Client: The target is a bacterial DUF1737 domain-containing protein: MPVTSMQAATAGSAVDLVNVVTANMANNFYPFGSLKSVHATVGGKVEYFQQIGAGITRVNRYEIVVSNDRAEFTEKVNGLLSSGWALLGDMCITQLTPGRTCQYAQALTMTFPS

The starting antibody Fv is: VH: QVQLQESGPGLVKPSETLSLTCTVSGFSLSDGNWHWVRQAPGKGLEWLGVIINSVFALYNTPFTSRLTISVDTSKNQFSLKLSSVTAADTAVYYCARLGSDSGAHWGQGTLVTVSS VL: EIVLTQSPDFQSVTPKEKVTITCRASQSVSKYLHWYQQKPDQSPKLLIKHATTLESGIPSRFSGSGSGTDFTLTINSLEAEDAATYYCQQSYQLPFTFGQGTKLEIK

Structure prediction before any mutation:
């Protein structure tokens, strides 16, 4: 479905981004495409980005699973999938500690039946 | 043109449930997200909650245990129920369609007084 | 939750003068700040959306500026019909919150 307008929702934590995206859904802007994250050199924090837009793809809820442990990440995502959530775009991987630690993040949505 | 109109009793006894209905015309309720906002006499505006896509309700934190927003798509109406009311719940209650590229639409508001 | 603090709470203003109302957010709300006008016994009326965009049908004497935490509503050349209470509102995150209001009266 074509998006008629677009914004980039951004936040310094996954919890904050969920809040920003949810507030925009209440104003008729819905998330689309893959969650992105970067490890910012200033401040050393992870910044998260989600495209949101006006269009025909409407969803009821938005969540992000984040974990530094791949097994925990997979378990949490599968838990949401079994509860009726759907993946929104691709998994996002951000290196936190060079050569040692990665953070895994996945956005998910819940869509009402058509 | 989207029009919203609140209806319901203007007087509610303490500890009972305040119940309001918003009738939407000029727009299908299933295609929008619908809000309740209130304003105590002489005070500012307080956002109560929203129902998203007719199925997912989100409430302001103080109201999570007492507030229910629901939809009747066959009547193109959405409703507010606020349980266990006190005098602090006396306010003008507005239904609204907030924040879109086409702007904001508010009902005219209905005063609900909580009194013995 | 995000607290919006308006200044001043009340202002008595001579017609034709410029009026400035400020809104300060307790954290950044980016551009997601809106201004409403409310006259006695009426519902709020949207004036400015996304900090700076004038809503259709609103007179051009109204303007908004700011981003992040500090926002301003300006009325250039106040008219008698502008006597009202003005609210800022953020839509950056839920719950949506409003400022405490600024009441303008005509001298």
């Amino acid at each position: 479905m074509p998006v008629t307008s677009m914004q980039a929702a951004t936040a310094g934590s996954a919890v904050d981004l969920v809040n920003v995206v949810t507030a925009n859904m209440a104003n008729n802007f819905y998330p689309f495409g893959s969650l992105k994250s970067v490890h910012a050199t200033v401040g050393g924090k992870v910044e998260y980005f989600q495209q949101i837009g006006a269009g025909i793809t409407r969803v009821n809820r938005y969540e992000i699973v984040v974990s530094n442990d791949r097994a925990e990440f997979t378990e949490k995502v599968n838990g949401l999938l079994s509860s009726g959530w759907a993946l929104l775009g691709d998994m996002c991987i951000t290196q936190l500690t060079p050569g040692r630690t990665c953070q895994y993040a996945q956005a998910l949505t819940m869509t009402f039946p058509s | 043109q989207v029009q919203l109109q609140e209806s319901g009793p203007g007087l509610v006894k303490p500890s009972e449930t305040l119940s309001l209905t918003c009738t939407v015309s000029g727009f299908s309720l299933s295609d929008g997200n619908w809000h309740w906002v209130r304003q105590a006499p002489g005070k500012g505006l307080e956002w109560l909650g929203v129902i998203i896509n007719s199925v997912f309700a989100l409430y302001n934190t103080p109201f999570t245990s007492r507030l229910t927003i629901s939809v009747d798509t066959s009547k193109n109406q959405f409703s507010l129920k606020l349980s266990s009311v006190t005098a602090a719940d006396t306010a003008v209650y507005y239904c609204a369609r907030l924040g879109s590229d086409s702007g904001a639409h508010w009902g005219q508001g209905t005063l609900v007084t909580v009194s013995s | 939750e995000i607290v919006l603090t308006q200044s001043p709470d009340f202002q008595s203003v001579t017609p034709k003068e410029k009026v400035t109302i400020t809104c300060r957010a307790s954290q950044s709300v980016s551009k997601y700040l809106h201004w409403y006008q409310q006259k006695p016994d009426q519902s709020p009326k949207l004036l400015i959306k996304h900090a700076t965009t004038l809503e259709s049908g609103i007179p051009s004497r109204f303007s908004g500026s700011g981003s992040g935490t500090d926002f301003t509503l300006t009325i250039n050349s106040l008219e008698a019909e502008d006597a009202a209470t003005y609210y800022c509102q953020q839509s950056y995150q839920l719950p949506f919150t409003f400022g405490q209001g600024t009441k303008l009266e005509i001298k």

Consultant: Every structure and outcome here is computed, and none has been confirmed by experiment.

Client: Numbering each chain sequentially, what comes of serine in place of VH Gly32 and histidine in place of VH Asn53?

Consultant: Computed binding goes down sharply. VH Asn53 hydrogen-bonds to target Tyr30, Arg58, Asn60 and the Val59 backbone, while Gly32 only grazes the target. The variant has no reliable placement. Histidine may disrupt that polar network, but the two mutations cannot be separated.

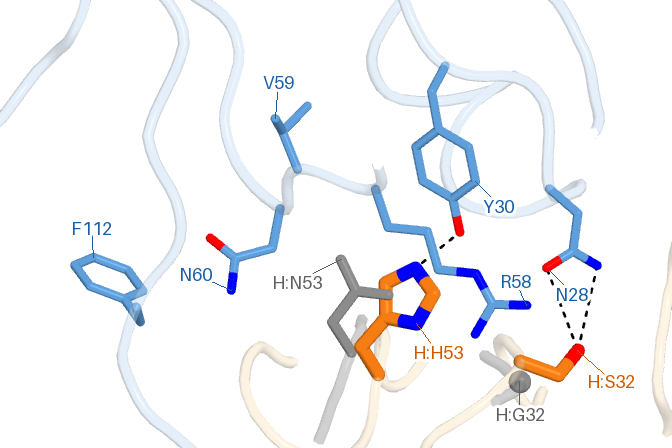
Histidine in place of VH Asn53 and serine in place of VH Gly32, old side chains gray and new orange, with target Asn28, Tyr30, Arg58 and Asn60 in blue. These views use one predicted model apiece and draw its polar contacts as dashes; only those that persist from model to model count as bonds in the text.

Client: What about histidine in place of both VH Leu98 and VL Leu94?

Consultant: That is predicted to be very damaging. VL Leu94 rests against target Ala23, and VH Leu98 lightly brushes target Ala26, Asn27 and Asn28. The new contacts are uncertain, though a polar ring may suit alanine's methyl group less than leucine does.

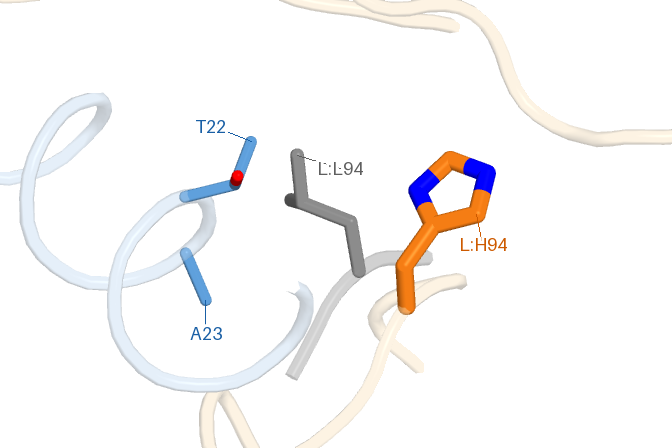
Histidine in place of VL Leu94, overlaid on the earlier pose beside target Thr22 and Ala23.

Client: And serine in place of both VH Asn53 and VH Asp101?

Consultant: The variant is predicted to bind far worse, with no dependable pose. VH Asp101 has little contact to lose, so I suspect that serine is too short to reproduce the hydrogen bonds of VH Asn53.

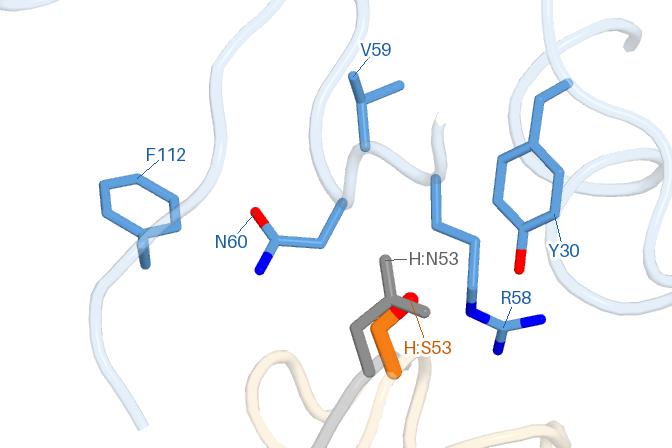
Serine in place of VH Asn53, near target Tyr30, Arg58 and Asn60.

Client: How does glutamine in place of VH Gly32 fare with tyrosine in place of VH Asn53?

Consultant: Computed binding goes down, and the complex is again uncertain. Asparagine's compact amide both donates and accepts hydrogen bonds, which may explain why neither smaller nor larger replacements serve. Each has come with a second mutation, however.

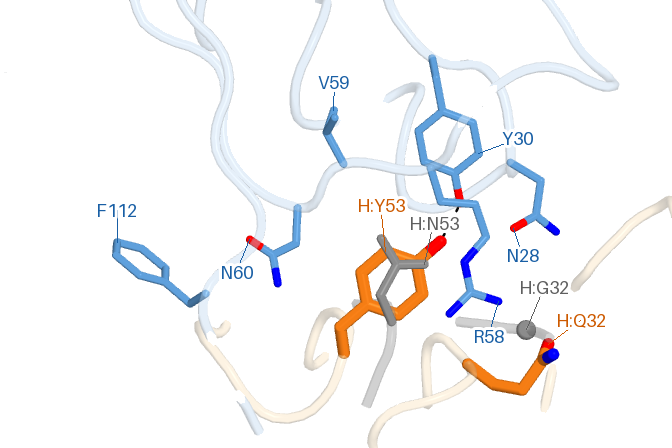
Tyrosine in place of VH Asn53 and glutamine in place of VH Gly32, with target Asn28, Tyr30, Arg58 and Asn60.

Client: What happens with valine in place of VH Asn33 and leucine in place of VL Tyr32?

Consultant: The pair is predicted to be severely damaging. VH Asn33 hydrogen-bonds to target Asn28, Tyr30, Arg58 and the Met25 backbone, and VL Tyr32 to target Gln7. No trustworthy pose emerges, but neither hydrocarbon side chain could supply such bonds.

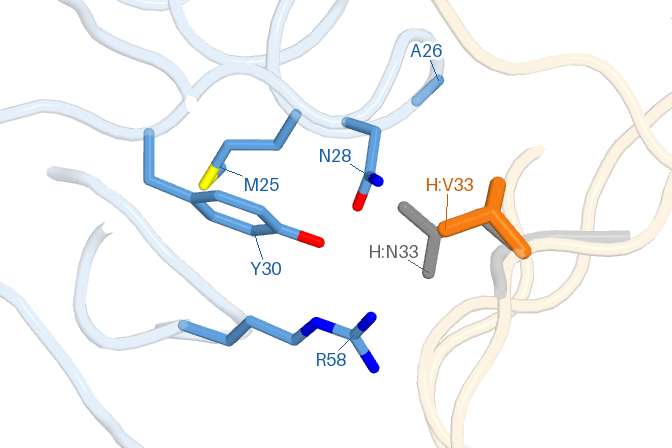
Valine in place of VH Asn33, among target Met25, Ala26, Asn28, Tyr30 and Arg58.

Client: This round has glutamate in place of VH Asp101 and leucine in place of VL Tyr92. How does it compare?

Consultant: It is predicted to bind better and becomes the working design. Where aspartate only skims the surface, VH Glu101 hydrogen-bonds to target Thr4 and Ser5 and lies against Phe29 and Ala54. Its extra methylene probably supplies the reach. VL Leu92 covers target Val20 as tyrosine does, and may also contribute.

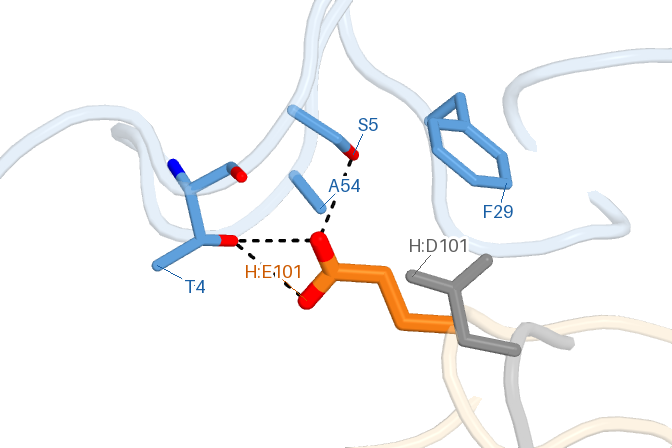
Glutamate in place of VH Asp101, with target Thr4, Ser5, Phe29 and Ala54.

Client: What about threonine in place of VH Phe56 and tyrosine in place of VL Phe96?

Consultant: Computed binding goes down steeply from the working design. VH Phe56 leans on target Asn60 and Arg61, and VL Phe96 on target Ala23 and Asn27. The variant cannot be placed reliably; threonine offers less surface, and tyrosine's hydroxyl may lack room.

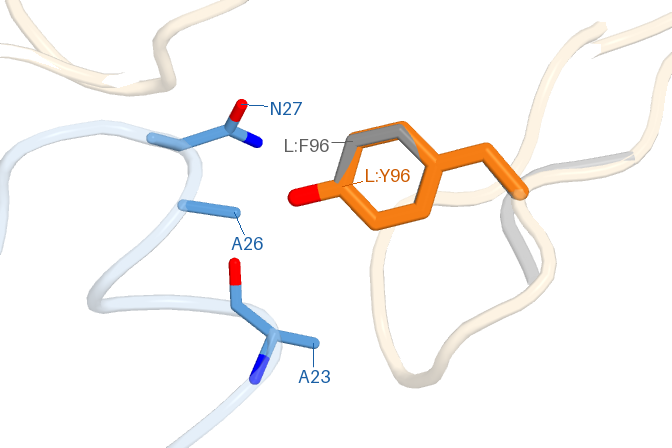
Tyrosine in place of VL Phe96, overlaid on the earlier pose near target Ala23, Ala26 and Asn27.

Client: And phenylalanine in place of VH Gly99, again with tyrosine in place of VL Phe96?

Consultant: This is predicted to bind much worse. The VH Gly99 backbone hydrogen-bonds to target Asn28, and the variant's contacts are unresolved. Two losses sharing VL Tyr96 cast suspicion on its hydroxyl, although neither isolates it.

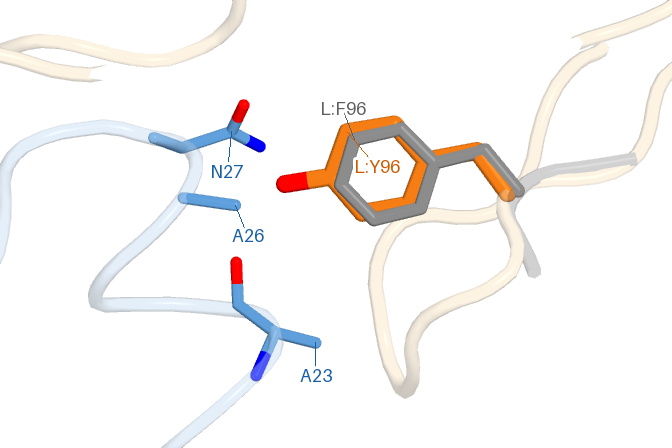
Tyrosine in place of VL Phe96, superimposed on the earlier pose with target Ala23, Ala26 and Asn27.

Client: What follows from tyrosine in place of VH Gly32 and leucine in place of VH Gly99?

Consultant: The pair is predicted to be advantageous, and both join the working design. VH Tyr32 packs against target Asn28 and VH Leu99 against target Asn27, while keeping the glycines' backbone hydrogen bonds to target Arg58 and Asn28, respectively. VH Ser100 also settles against target Asn28. Covering this loop more fully seems to outweigh losing a hydrogen bond from VH Asn33 to target Asn28 and the contact of VH Ile52 with target Ala26.

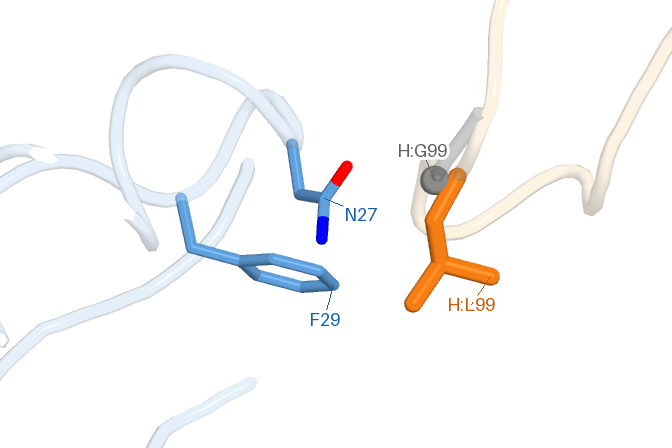
Leucine in place of VH Gly99, beside target Asn27 and Phe29.

Client: How about alanine in place of VH Ser30 and glycine in place of VH Ser100?

Consultant: Computed binding goes down. VH Ala30 gains a backbone hydrogen bond to target Arg58, and VH Val55 meets target Pro113. But target Asn28 loses its packing with VH Ser100 and Tyr32 and its bond to the VH Leu99 backbone. Glycine's flexibility may loosen the binder's loop.

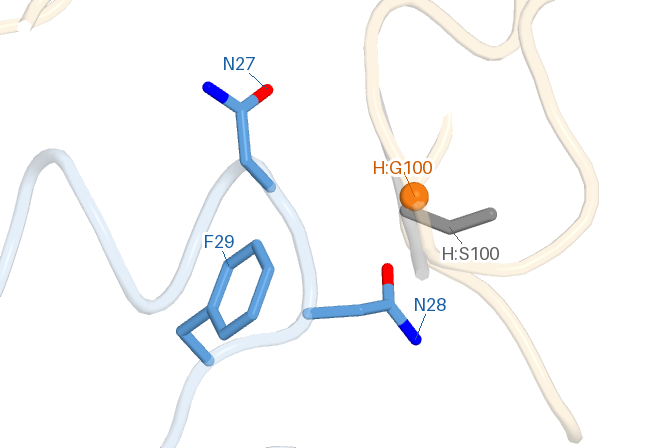
Glycine in place of VH Ser100, near target Asn27, Asn28 and Phe29.

Client: What does aspartate in place of VH Phe56 do alone?

Consultant: Computed binding goes up, and the working design takes it on. VH Asp56 keeps the packing against target Asn60 and Arg61, adds target Phe112 and forms a salt bridge with Arg61. Nearby, target Asn60 trades a hydrogen bond with VH Asn53 for one with the VH Ile52 backbone, and VH Val55 reaches target Ser114. This single mutation earns the credit, probably through pairing opposite charges.

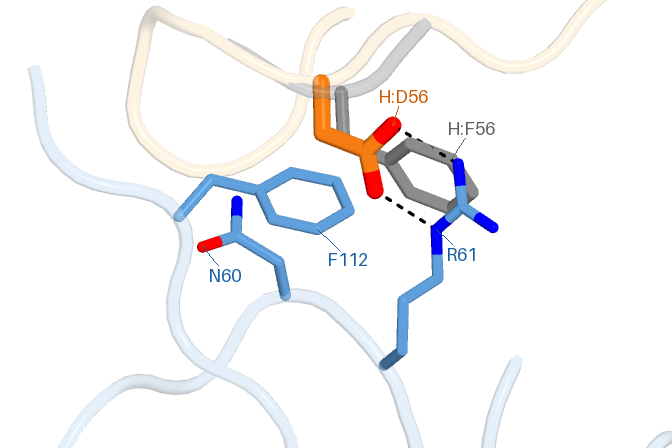
Aspartate in place of VH Phe56, with target Asn60, Arg61 and Phe112.

Client: And threonine in place of VH Leu58 with glycine in place of VL Leu94?

Consultant: They are predicted to be highly damaging, leaving no credible pose. VH Leu58 only brushes target Thr22 and Arg61, whereas VL Leu94 covers target Ala23. Glycine has no side chain for that job, a plausible cause of the loss.

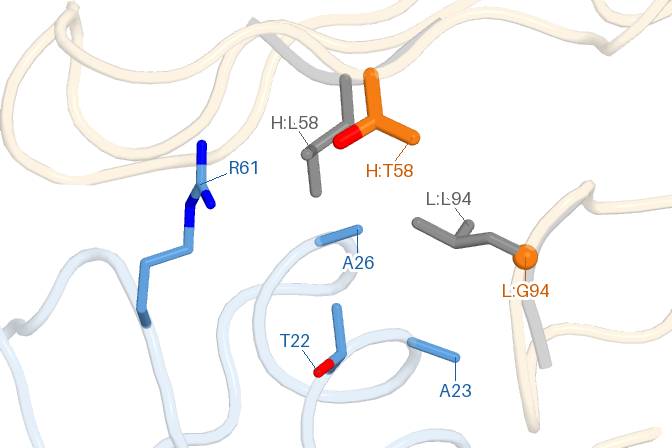
Glycine in place of VL Leu94 and threonine in place of VH Leu58, overlaid on the earlier pose with target Thr22, Ala23 and Arg61.

Client: What about asparagine in place of VH Asp56 and glycine in place of VH Leu99?

Consultant: That variant is predicted to bind far worse. VH Asn56 still touches target Arg61 and hydrogen-bonds to the target Asn60 backbone, but its neutral amide makes no salt bridge. VH Gly99 gives up leucine's contacts with target Asn27 and Asn28, and VH Tyr32 and Ser100 also lose their packing there. Gains such as VH Ile52 against target Met25 and Ala26 apparently cannot compensate.

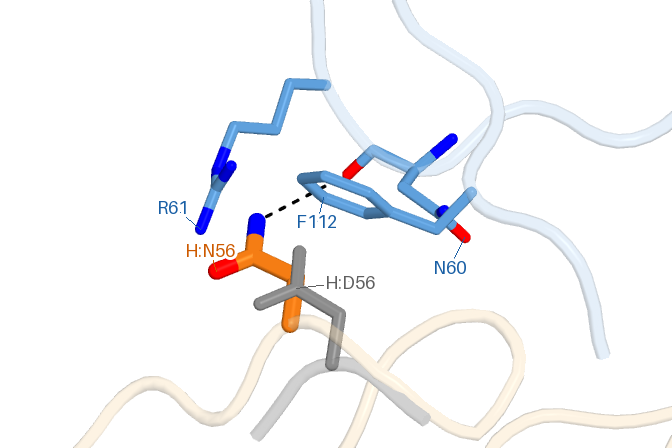
Asparagine in place of VH Asp56, beside target Asn60, Arg61 and Phe112.

Client: How do threonine in place of VH Asp56 and aspartate in place of VH Glu101 fare?

Consultant: Computed binding goes down a long way, and the pose is uncertain. Threonine cannot keep the salt bridge to target Arg61, and aspartate probably falls short of target Thr4, which glutamate reaches. Either could be responsible.

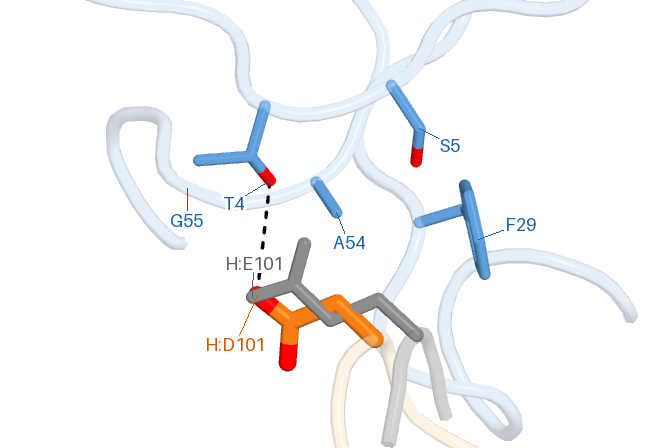
Aspartate in place of VH Glu101, near target Thr4, Ser5, Phe29 and Ala54.

Client: And serine in place of VH Asp56 with glutamate in place of VH Ser100?

Consultant: This round is predicted to be strongly damaging. Serine removes the charge facing target Arg61, while glutamate may crowd target Asn28, where the small VH Ser100 fits. Without a reliable structure, the cause remains an inference.

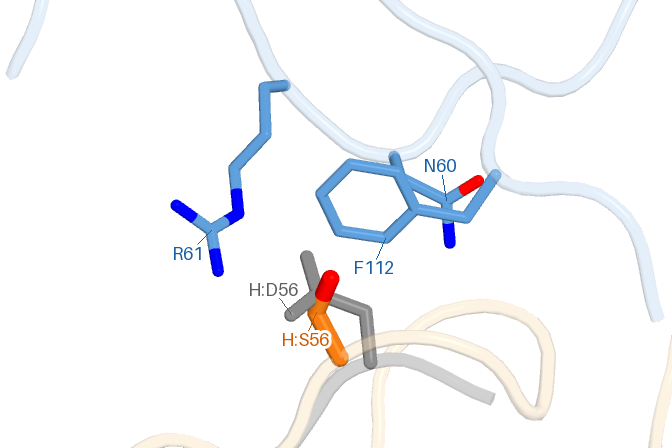
Serine in place of VH Asp56, laid over the earlier pose with target Asn60, Arg61 and Phe112.

Client: What comes of threonine in place of VH Ser30 and isoleucine in place of VH Val55?

Consultant: The pair is predicted to be tolerated, with essentially no change, so the working design stays. VH Thr30 grazes target Arg58 as serine does, and VH Ile55 meets target Phe112 and Ser114 as valine does. The added carbons seem to find nothing new.

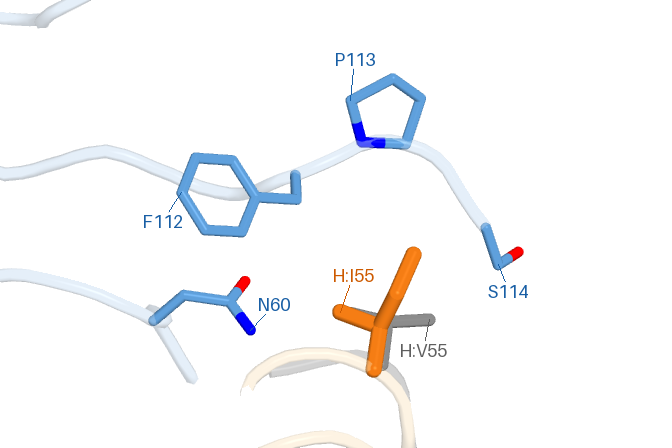
Isoleucine in place of VH Val55, near target Phe112, Pro113 and Ser114.

Client: What about glutamate in place of VH Val55 and threonine in place of VH Asp56?

Consultant: The variant is predicted to bind much worse and has no dependable placement. Threonine forfeits the charge pairing with target Arg61, and an acid next door does not rescue it, perhaps because it suits target Phe112 less than valine does.

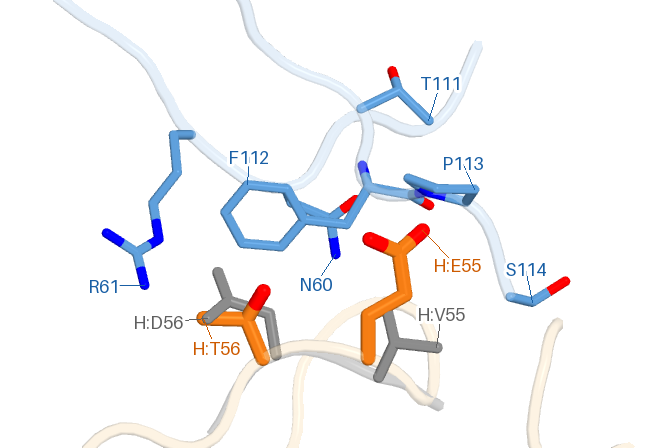
Glutamate in place of VH Val55 and threonine in place of VH Asp56, overlaid on the earlier pose with target Arg61, Phe112 and Ser114.

Client: Which design is best overall?

Consultant: The one with VH Tyr32, Asp56, Leu99 and Glu101 and VL Leu92, predicted to bind far better than the start: VH: QVQLQESGPGLVKPSETLSLTCTVSGFSLSDYNWHWVRQAPGKGLEWLGVIINSVDALYNTPFTSRLTISVDTSKNQFSLKLSSVTAADTAVYYCARLLSESGAHWGQGTLVTVSS VL: EIVLTQSPDFQSVTPKEKVTITCRASQSVSKYLHWYQQKPDQSPKLLIKHATTLESGIPSRFSGSGSGTDFTLTINSLEAEDAATYYCQQSLQLPFTFGQGTKLEIK

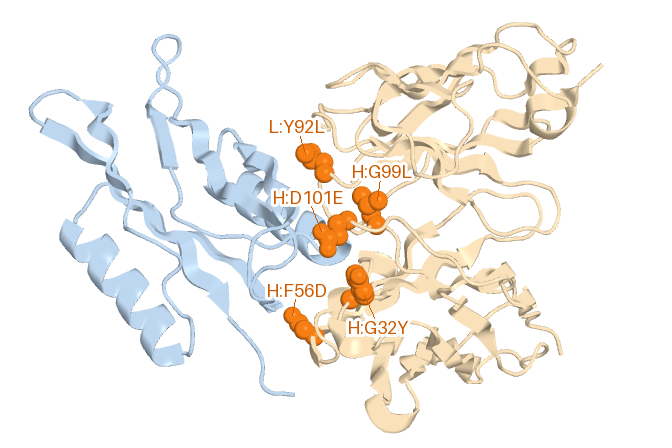
The whole final complex, target pale blue and binder pale orange, with side chains that differ from the start as orange spheres.

Client: What does this target want from a binder?

Consultant: The predictions favor aspartate at VH 56, facing target Arg61, the only preference isolated by a single mutation. From paired mutations, they favor glutamate's reach at VH 101 toward target Thr4, and VH Tyr32, Leu99 and Ser100 around target Asn27 and Asn28. They also favor keeping the hydrogen-bonding amides of VH Asn33 and Asn53 near target Arg58, and VL Tyr32 at target Gln7. Nonpolar VL Leu92, Leu94 and Phe96 suit the target helix at Val20 and Ala23.

They weigh against neutral replacements for VH Asp56, replacing either of those asparagines, glycine at VH 99 or 100, losing VL Leu94, and adding a hydroxyl to VL Phe96. Conservative changes at VH 30 and 55 appear to be tolerated.